# Fitting an antibody to the helical face of MATA-HMG

The antibody Fv in this post covers a mostly helical face of MATA-HMG, a protein from Rhizophagus. It lies along one helix, reaches over the loop that follows and touches neighboring helices. None of these binders has been made or tested, and all structures and binding effects are computed.

Target: MSIVQEVEMLRQEIANGPPLFPPPNDNAEELSKQFKRKNTRSKKLVNCRMLVCYFIRNQTQQTYRKYVINKVAGELWRTTTRNNKLAYKNLCNQINSIINQ

Starting antibody: VH: QVQLQQSGPRLVRPSQTLSLTCAISGDSITSDNKLWSWIRQSPSRGLEWLGRTEYYGVWLNDYAVSVKSRITVNPDTSRNQFTLQLNSVTPEDTALYYCARYYLDSDIDAIDYWGQGTLVTVSS VL: QSALTQPASVSGSPGQSITISCTGTSSDIGNGDTVSWYQQHPDKAPKVLLYDVDKRPSGVSSRFSGSKSGNTASLTISGLQAEDQADYHCSSYVLYVGYVFGGGTKLTVL

Predicted structure:
């Protein structure tokens, strides 16, 4: 499958699936468990792009290459509303507060 | 001090390929959060976005529906430049062509640098 | 045929405020906050005035302001000056389609 075809397939699966904006899951404590497993001493912060990519992977039936997910996540982020961006930023801040306790 | 410097022929015959080059200084073509774009302007159609290339470890392109079957945007990392190729041109492709940098950092979503423009005439 | 509708021309006297409209649909203006405005003087490339509806880049006068209501975005220029005589273009990003522009508005300062 070409990269162009894979991008279009992901765009279509997302359009036919549950909304990603506002965040489909706002439980920061639950989400923090998903990000904490890989970094015990790292201070690397979860950013909004990572969170959008996580929700894409969680809601799609097919497996997509990382740069395909990242491209489509960026397209969606660019076009969402200011309020949805704020909701994601607040959720990221809450997750990061829990992870770095 | 980013600068976009355009080059290419100003007269193209119908059915031929229009080819323009945009050389980048003050930035790298592979830098994060940049979309390297082509836009044209004509009196009848105004400003019209044609397409872009962007780098995600690989190059990914998006093109306007109106030209998607005829357009290619090619990055050249070794020369720090990108080109526009528009095939099978007609007089309706006569326009002032701009290359541009779209900046995506944080909450910014705008074209922050434009080339100086190249007026391309498609005529017999 | 522009995706976004702008008046072809507007005029005003020095010191006045004028507003330029940019009307589209829910898919280009209504549902997101990606409207940008560009100023273009004769024989020059466009220059960004506003992005994300109402944000102003460094070096752009506070006389330029933006707003959006429904499917219509607006650029307001207060304290009109002779140097404001130019063409003004709106644009928006449309998901999976690309960038779309208005037809442009010629501002004349009388």

Antibody residues are marked HC (heavy chain) or LC (light chain), and unmarked residues belong to the target. Numbering is sequential along each chain.

At the start, CDR-H2 covers Ile3, Tyr67, Asn70 and Lys71. CDR-L3 lies across Glu75, Leu76 and Thr79 and meets CDR-H3 at Arg78, while the other light-chain loops hold Arg82. Each swap is made on the best variant so far, the working design, and compared with it.

## 1. HC Ser106Asp

HC Ser106, in CDR-H3, has no lasting contact with the target. The predicted consequence of aspartate here is a gain in binding, and the swap is kept.

HC Asp106 rests against Asn47 and Cys48, hydrogen-bonds to the Cys48 backbone and offers its own backbone to Lys89. Carboxylates are good partners for backbone NH groups, and this anchor probably outweighs the lost salt bridge between HC Asp62 and Arg11.

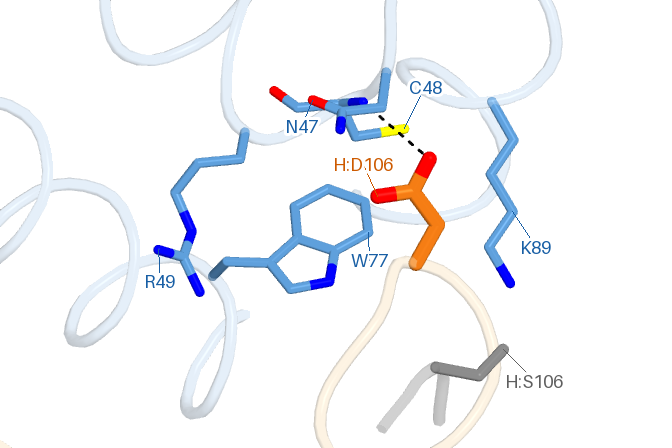
HC Ser106Asp, with the old side chain gray, the new one orange, and target residues including Asn47, Cys48 and Lys89 blue. Here and below, any dashes link polar atoms that lie close in one sampled model; the discussion ignores those that don't recur across predictions.

## 2. HC Tyr56Trp

In CDR-H2, HC Tyr56 hydrogen-bonds to Arg49 and lies against Tyr67, Asn70 and Lys71. The tryptophan variant shows a large loss in predicted affinity and is dropped.

The bigger ring settles against Arg49, Met50, Cys53 and Asn70. Although contacts form elsewhere, HC Glu54 loses its salt bridge to Lys71, HC Val58 leaves Tyr67 and HC Leu60 leaves Ile3. Accommodating tryptophan seems to unseat the loop.

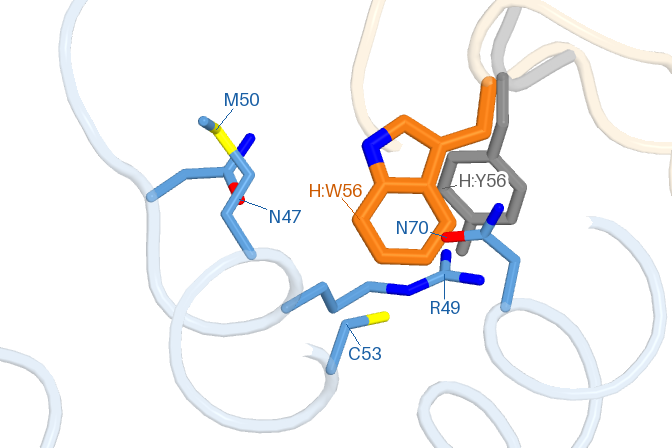
HC Tyr56Trp near Arg49, Met50, Cys53 and Asn70, with the old binder overlaid on the new pose.

## 3. HC Asp106Leu

Leucine replaces the aspartate that touches Asn47, Cys48 and Lys89. In a word, the prediction is worse, so aspartate stays.

Leucine leans on Cys48 and Trp77 but makes neither hydrogen bond, and HC Tyr56 loses its bond to Arg49. A similar shape apparently cannot stand in for the carboxylate.

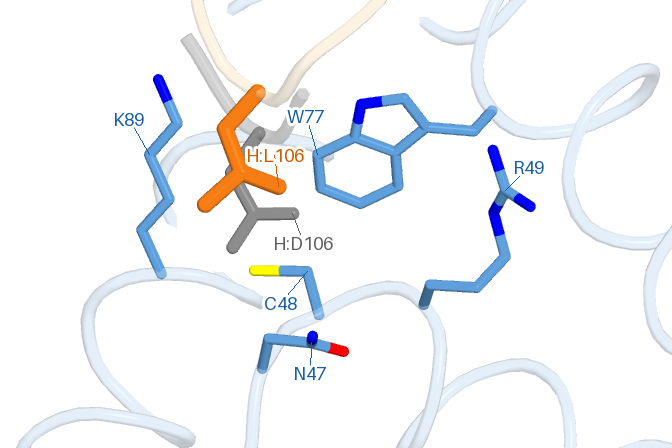
HC Asp106Leu beside Asn47, Cys48, Trp77 and Lys89.

## 4. LC Leu95Asp

LC Leu95, in CDR-L3, sits against Glu75, Leu76 and Thr79. With aspartate there, the modelled hold is far looser than the working design's, and the swap is discarded.

This complex cannot be placed reliably, so its contacts are unknown. Plausibly, aspartate gives up nonpolar packing while bringing a repelling charge close to Glu75.

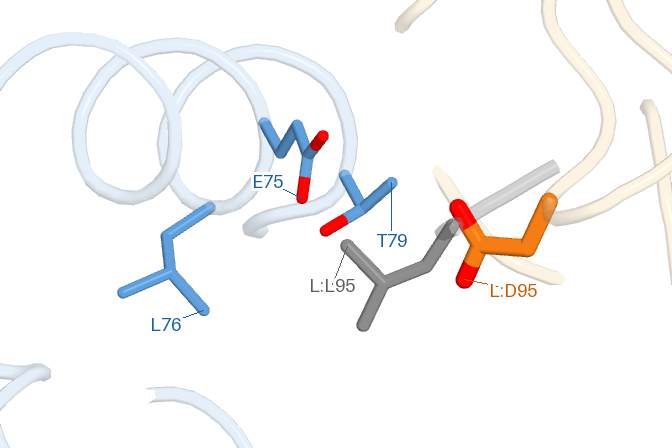
LC Leu95Asp with Glu75, Leu76 and Thr79.

## 5. HC Leu60Val

HC Leu60, in CDR-H2, touches Ile3, Tyr67 and Lys71. Given valine, predicted binding stays about level, and leucine is retained.

The shorter side chain keeps Ile3 and Lys71 but misses Tyr67. HC Glu54 loses its salt bridge to Lys71 while HC Asp109 gains one to Arg78, changes that may offset each other.

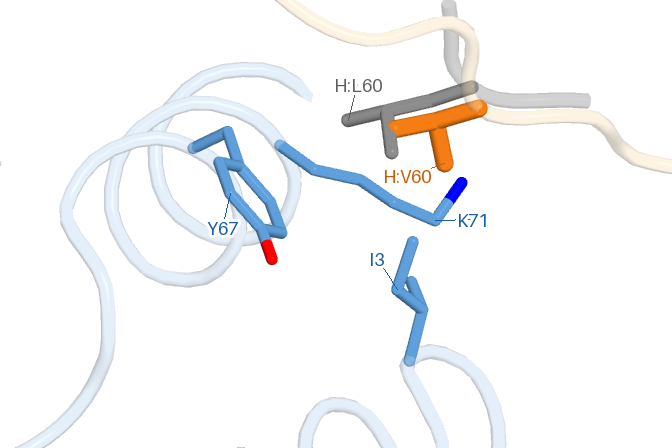
HC Leu60Val among Ile3, Tyr67 and Lys71.

## 6. LC Thr34Asp

LC Thr34, in CDR-L1, only grazes Arg78 and Thr79. The computed effect of aspartate on complex formation is a large gain, and it joins the working design.

LC Asp34 itself merely brushes Arg78, so direct contacts do not explain the result. Attraction to this arginine-rich patch is one possibility, since opposite charges pull on each other without touching.

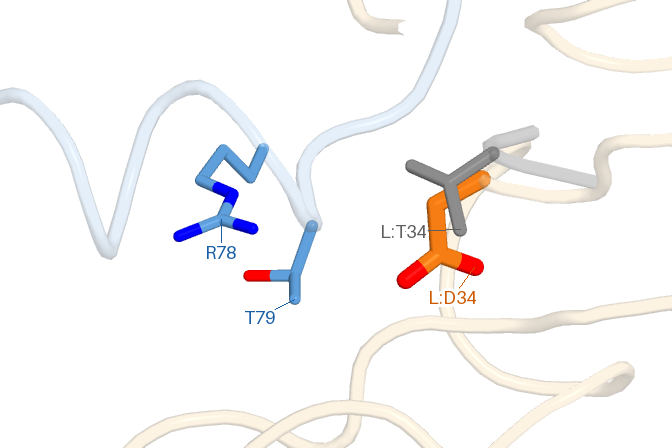
LC Thr34Asp near Arg78 and Thr79.

## 7. LC Gly32Gln

In the same loop, LC Gly32 skims Thr79, Thr80 and Thr81. The glutamine variant loses a great deal of predicted affinity and is set aside.

Glutamine presses against Thr79. Over in CDR-H3, HC Asp106 loses its bond to the Cys48 backbone and HC Asp107 its salt bridge to Lys89. The cost may lie in those distant losses rather than in local crowding.

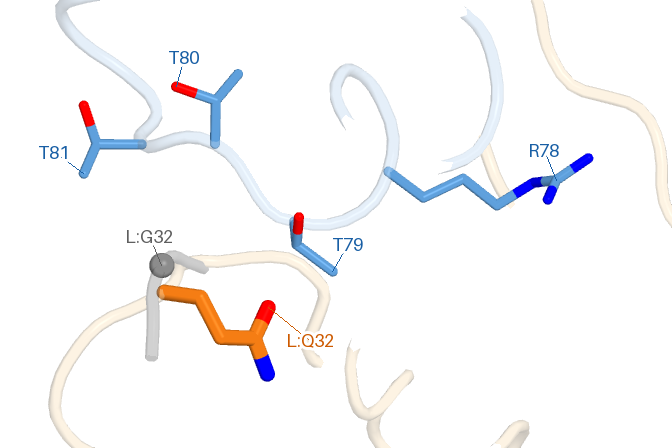
LC Gly32Gln alongside Thr79, Thr80 and Thr81.

## 8. HC Asp109Phe

Phenylalanine replaces a CDR-H3 aspartate that is only lightly in touch with Arg78. I would sum up this prediction as much worse, and the working design stands.

The ring reaches Trp77, Arg78 and Lys85, so added contact is not enough. Removing a negative charge near those basic side chains probably costs more than the packing returns.

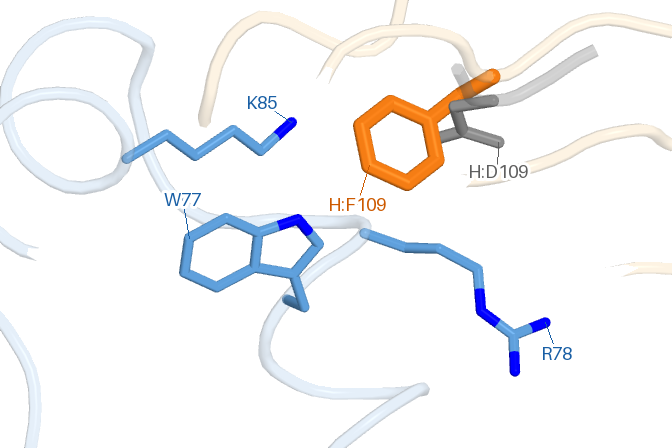
HC Asp109Phe with Trp77, Arg78 and Lys85.

## 9. HC Asp106Met

HC Asp106 still touches Asn47 and bonds to the Cys48 backbone, with its own backbone now bonded to Trp77. Judged against the working design, the methionine variant's predicted grip is much looser, so aspartate remains.

Methionine contacts Cys48 and Trp77, and its backbone bonds to Lys89. Like leucine, it lacks the hydrogen bond to the Cys48 backbone, which suggests that this bond is what the position contributes.

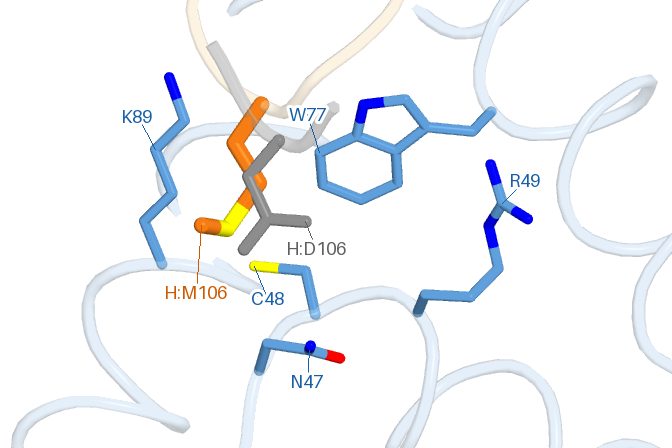
HC Asp106Met beside Asn47, Cys48, Trp77 and Lys89.

## 10. HC Leu35Glu

HC Leu35, in CDR-H1, just reaches Arg78. With glutamate in its place, predicted binding drops, and the swap is not kept.

Yet glutamate forms a salt bridge with Arg78, and further contacts appear at Gly74, Glu75 and Trp77. These do not account for the drop. Perhaps leucine supports the antibody's own loops, or a charge here is costly to strip of water.

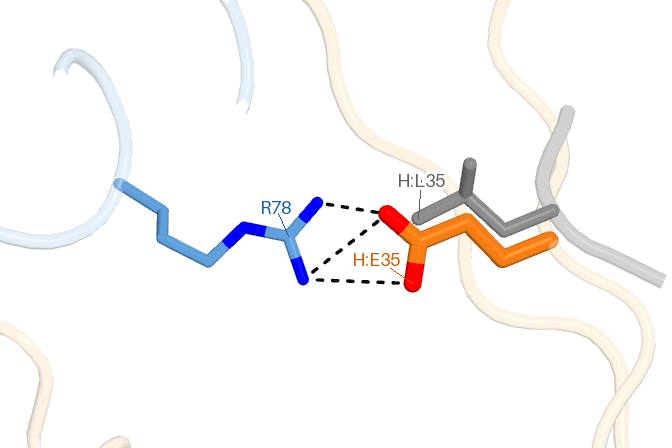
HC Leu35Glu and the target's Arg78.

## 11. HC Tyr102Glu

HC Tyr102, in CDR-H3, lies against Arg78. Swapping it for glutamate brings a gain in modelled binding, and this becomes the working design.

A salt bridge to Arg78 replaces the packing, and HC Asp109 pairs with that arginine too. LC Asp33 settles onto Arg82, while LC Tyr93 leaves Thr79. From this position, charge pairing seems to suit Arg78 better than an aromatic ring does.

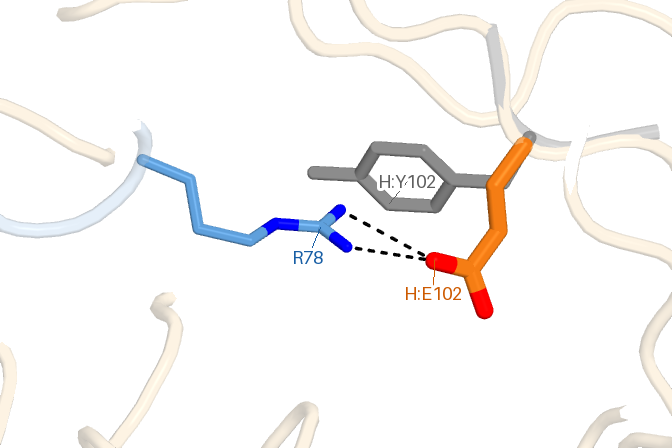
HC Tyr102Glu and the target's Arg78.

## 12. LC Val53Ala

LC Val53, in CDR-L2, makes glancing contact with Arg82. The alanine variant shows essentially no change in predicted affinity, so valine stays.

Alanine's contact with Arg82 is just as faint, suggesting that neither side chain contributes much to the interface.

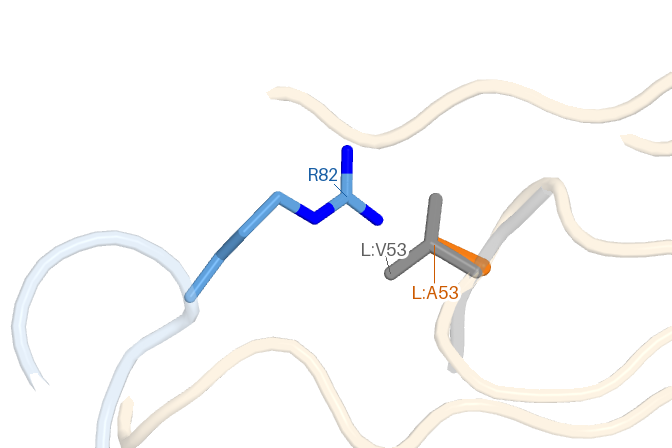
LC Val53Ala near Arg82.

## 13. HC Leu60Phe

Phenylalanine takes the place of the leucine resting on Ile3, Tyr67 and Lys71. My word for this prediction is neutral, and leucine carries on.

The ring keeps those partners and adds Val7 and Val68, but among other shifts HC Tyr56 leaves Tyr67 and HC Asp106 leaves Asn47. Together with valine, this points to a nonpolar site that tolerates a range of sizes.

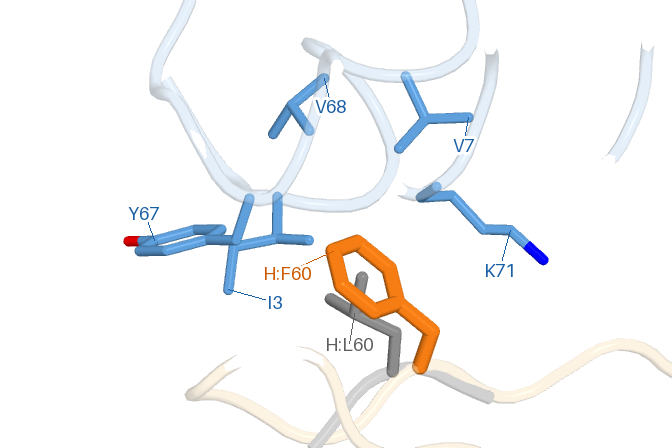
HC Leu60Phe among Ile3, Val7, Tyr67, Val68 and Lys71.

## 14. LC Gly32Leu

Leucine replaces the glycine at the edge of Thr79, Thr80 and Thr81. The expected hold is neither firmer nor looser, and glycine is retained.

Leucine only grazes Thr79, and the CDR-H3 bonds lost with glutamine survive. Bulk alone is therefore unlikely to explain glutamine's result, although the working design has changed in between.

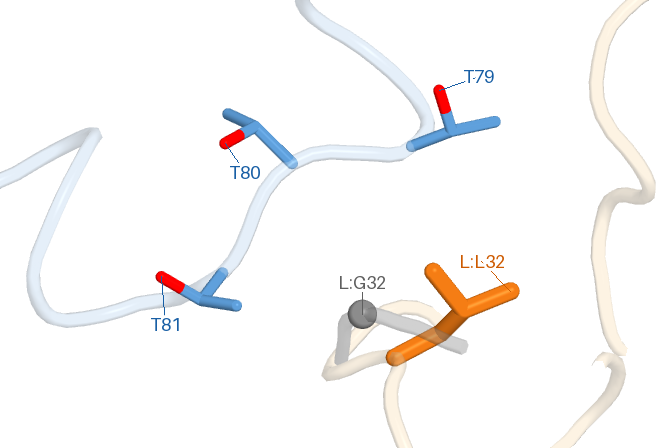
LC Gly32Leu alongside Thr79, Thr80 and Thr81.

## 15. LC Tyr93Gln

LC Tyr93, in CDR-L3, leans on Arg78. Given glutamine, computed binding holds roughly steady, so the working design is unchanged.

Glutamine touches both Arg78 and Thr79, suggesting that the ring is dispensable. Meanwhile Lys71 loses its contacts with HC Glu54 and HC Tyr56 but escapes the like charge of HC Arg52, which may compensate.

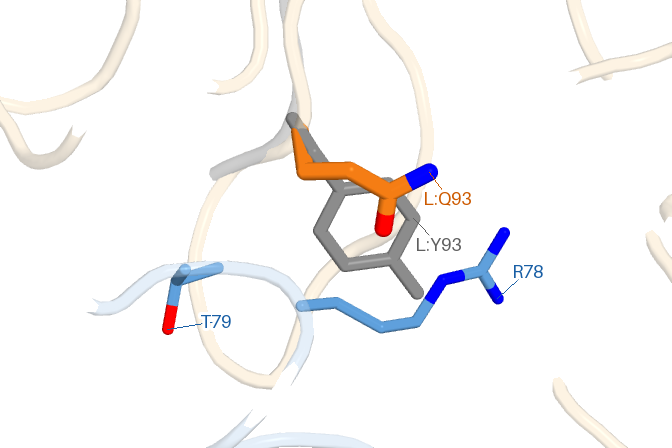
LC Tyr93Gln with Arg78 and Thr79.

## 16. LC Asn31Pro

LC Asn31, in CDR-L1, brushes Thr79. Proline makes no real difference to predicted complex formation and is not adopted.

It has no persistent contact with the target, while LC Tyr93 regains Thr79. There was probably little to lose at this edge of the interface.

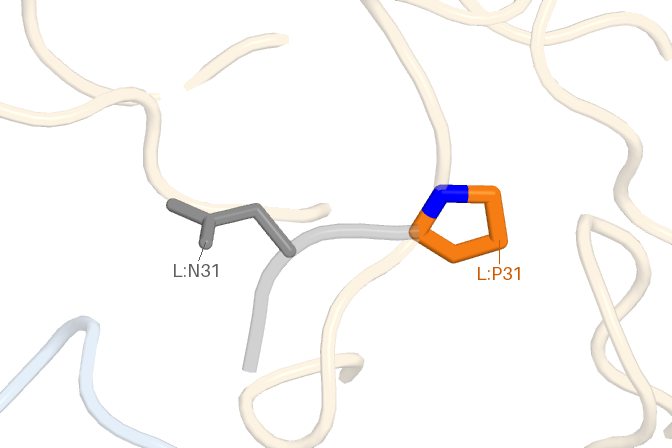
LC Asn31Pro, with the old binder overlaid on the new pose and no target residue near enough to draw.

## 17. HC Asp105Met

HC Asp105, in CDR-H3, has only marginal contact with Trp77. The methionine variant loses predicted affinity, so aspartate stays.

Methionine scarcely meets Trp77 either, but HC Asp106 leaves Asn47, HC Leu60 leaves Tyr67 and HC Tyr56 loses its bond to Arg49. A shifted pose, the missing negative charge or both could be responsible.

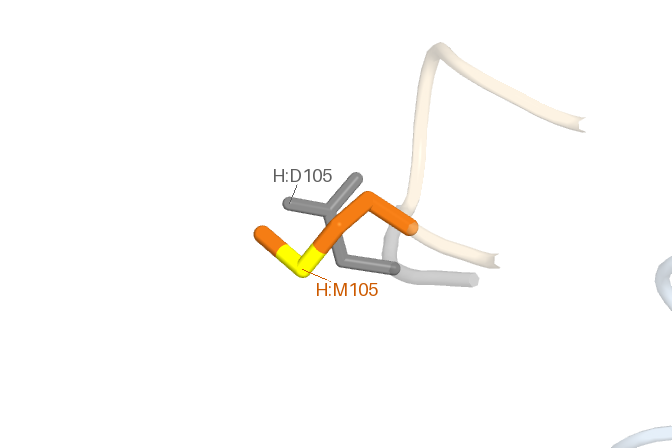
HC Asp105Met, with no target residue near enough to draw.

## The resulting antibody

The best design overall is HC Ser106Asp + LC Thr34Asp + HC Tyr102Glu, from design 11. It is predicted to bind far better than the start, and its interface is modelled with confidence.

Final antibody: VH: QVQLQQSGPRLVRPSQTLSLTCAISGDSITSDNKLWSWIRQSPSRGLEWLGRTEYYGVWLNDYAVSVKSRITVNPDTSRNQFTLQLNSVTPEDTALYYCAREYLDDDIDAIDYWGQGTLVTVSS VL: QSALTQPASVSGSPGQSITISCTGTSSDIGNGDDVSWYQQHPDKAPKVLLYDVDKRPSGVSSRFSGSKSGNTASLTISGLQAEDQADYHCSSYVLYVGYVFGGGTKLTVL

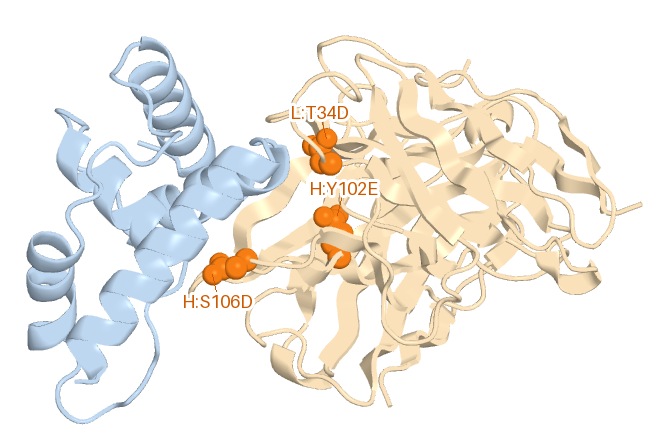
The whole final complex, with the target pale blue, the antibody pale orange and the side chains that differ from the start as orange spheres.

## What MATA-HMG wants from a binder

The predictions favor well-placed acidic side chains. Arg78 is the hub, paired with HC Glu102 and HC Asp109, with LC Asp34 nearby. HC Asp106 anchors CDR-H3 to the Cys48 backbone and outperforms serine, leucine and methionine. Salt bridges also join HC Glu54 to Lys71, HC Asp107 to Lys89 and LC Asp54 to Arg82, though no swap probes them directly.

Elsewhere, the models prefer tyrosine to tryptophan at HC 56, and leucine to aspartate at LC 95, beside Glu75. HC 60 accepts nonpolar side chains of several sizes, and LC 93 accepts tyrosine or glutamine.

The predictions argue against hydrophobic replacements for the aspartates at HC 105, 106 and 109, and against glutamine at LC 32. They also discourage adding acids indiscriminately: glutamate pairs with Arg78 from either HC 35 or HC 102, but predicted binding improves only at HC 102.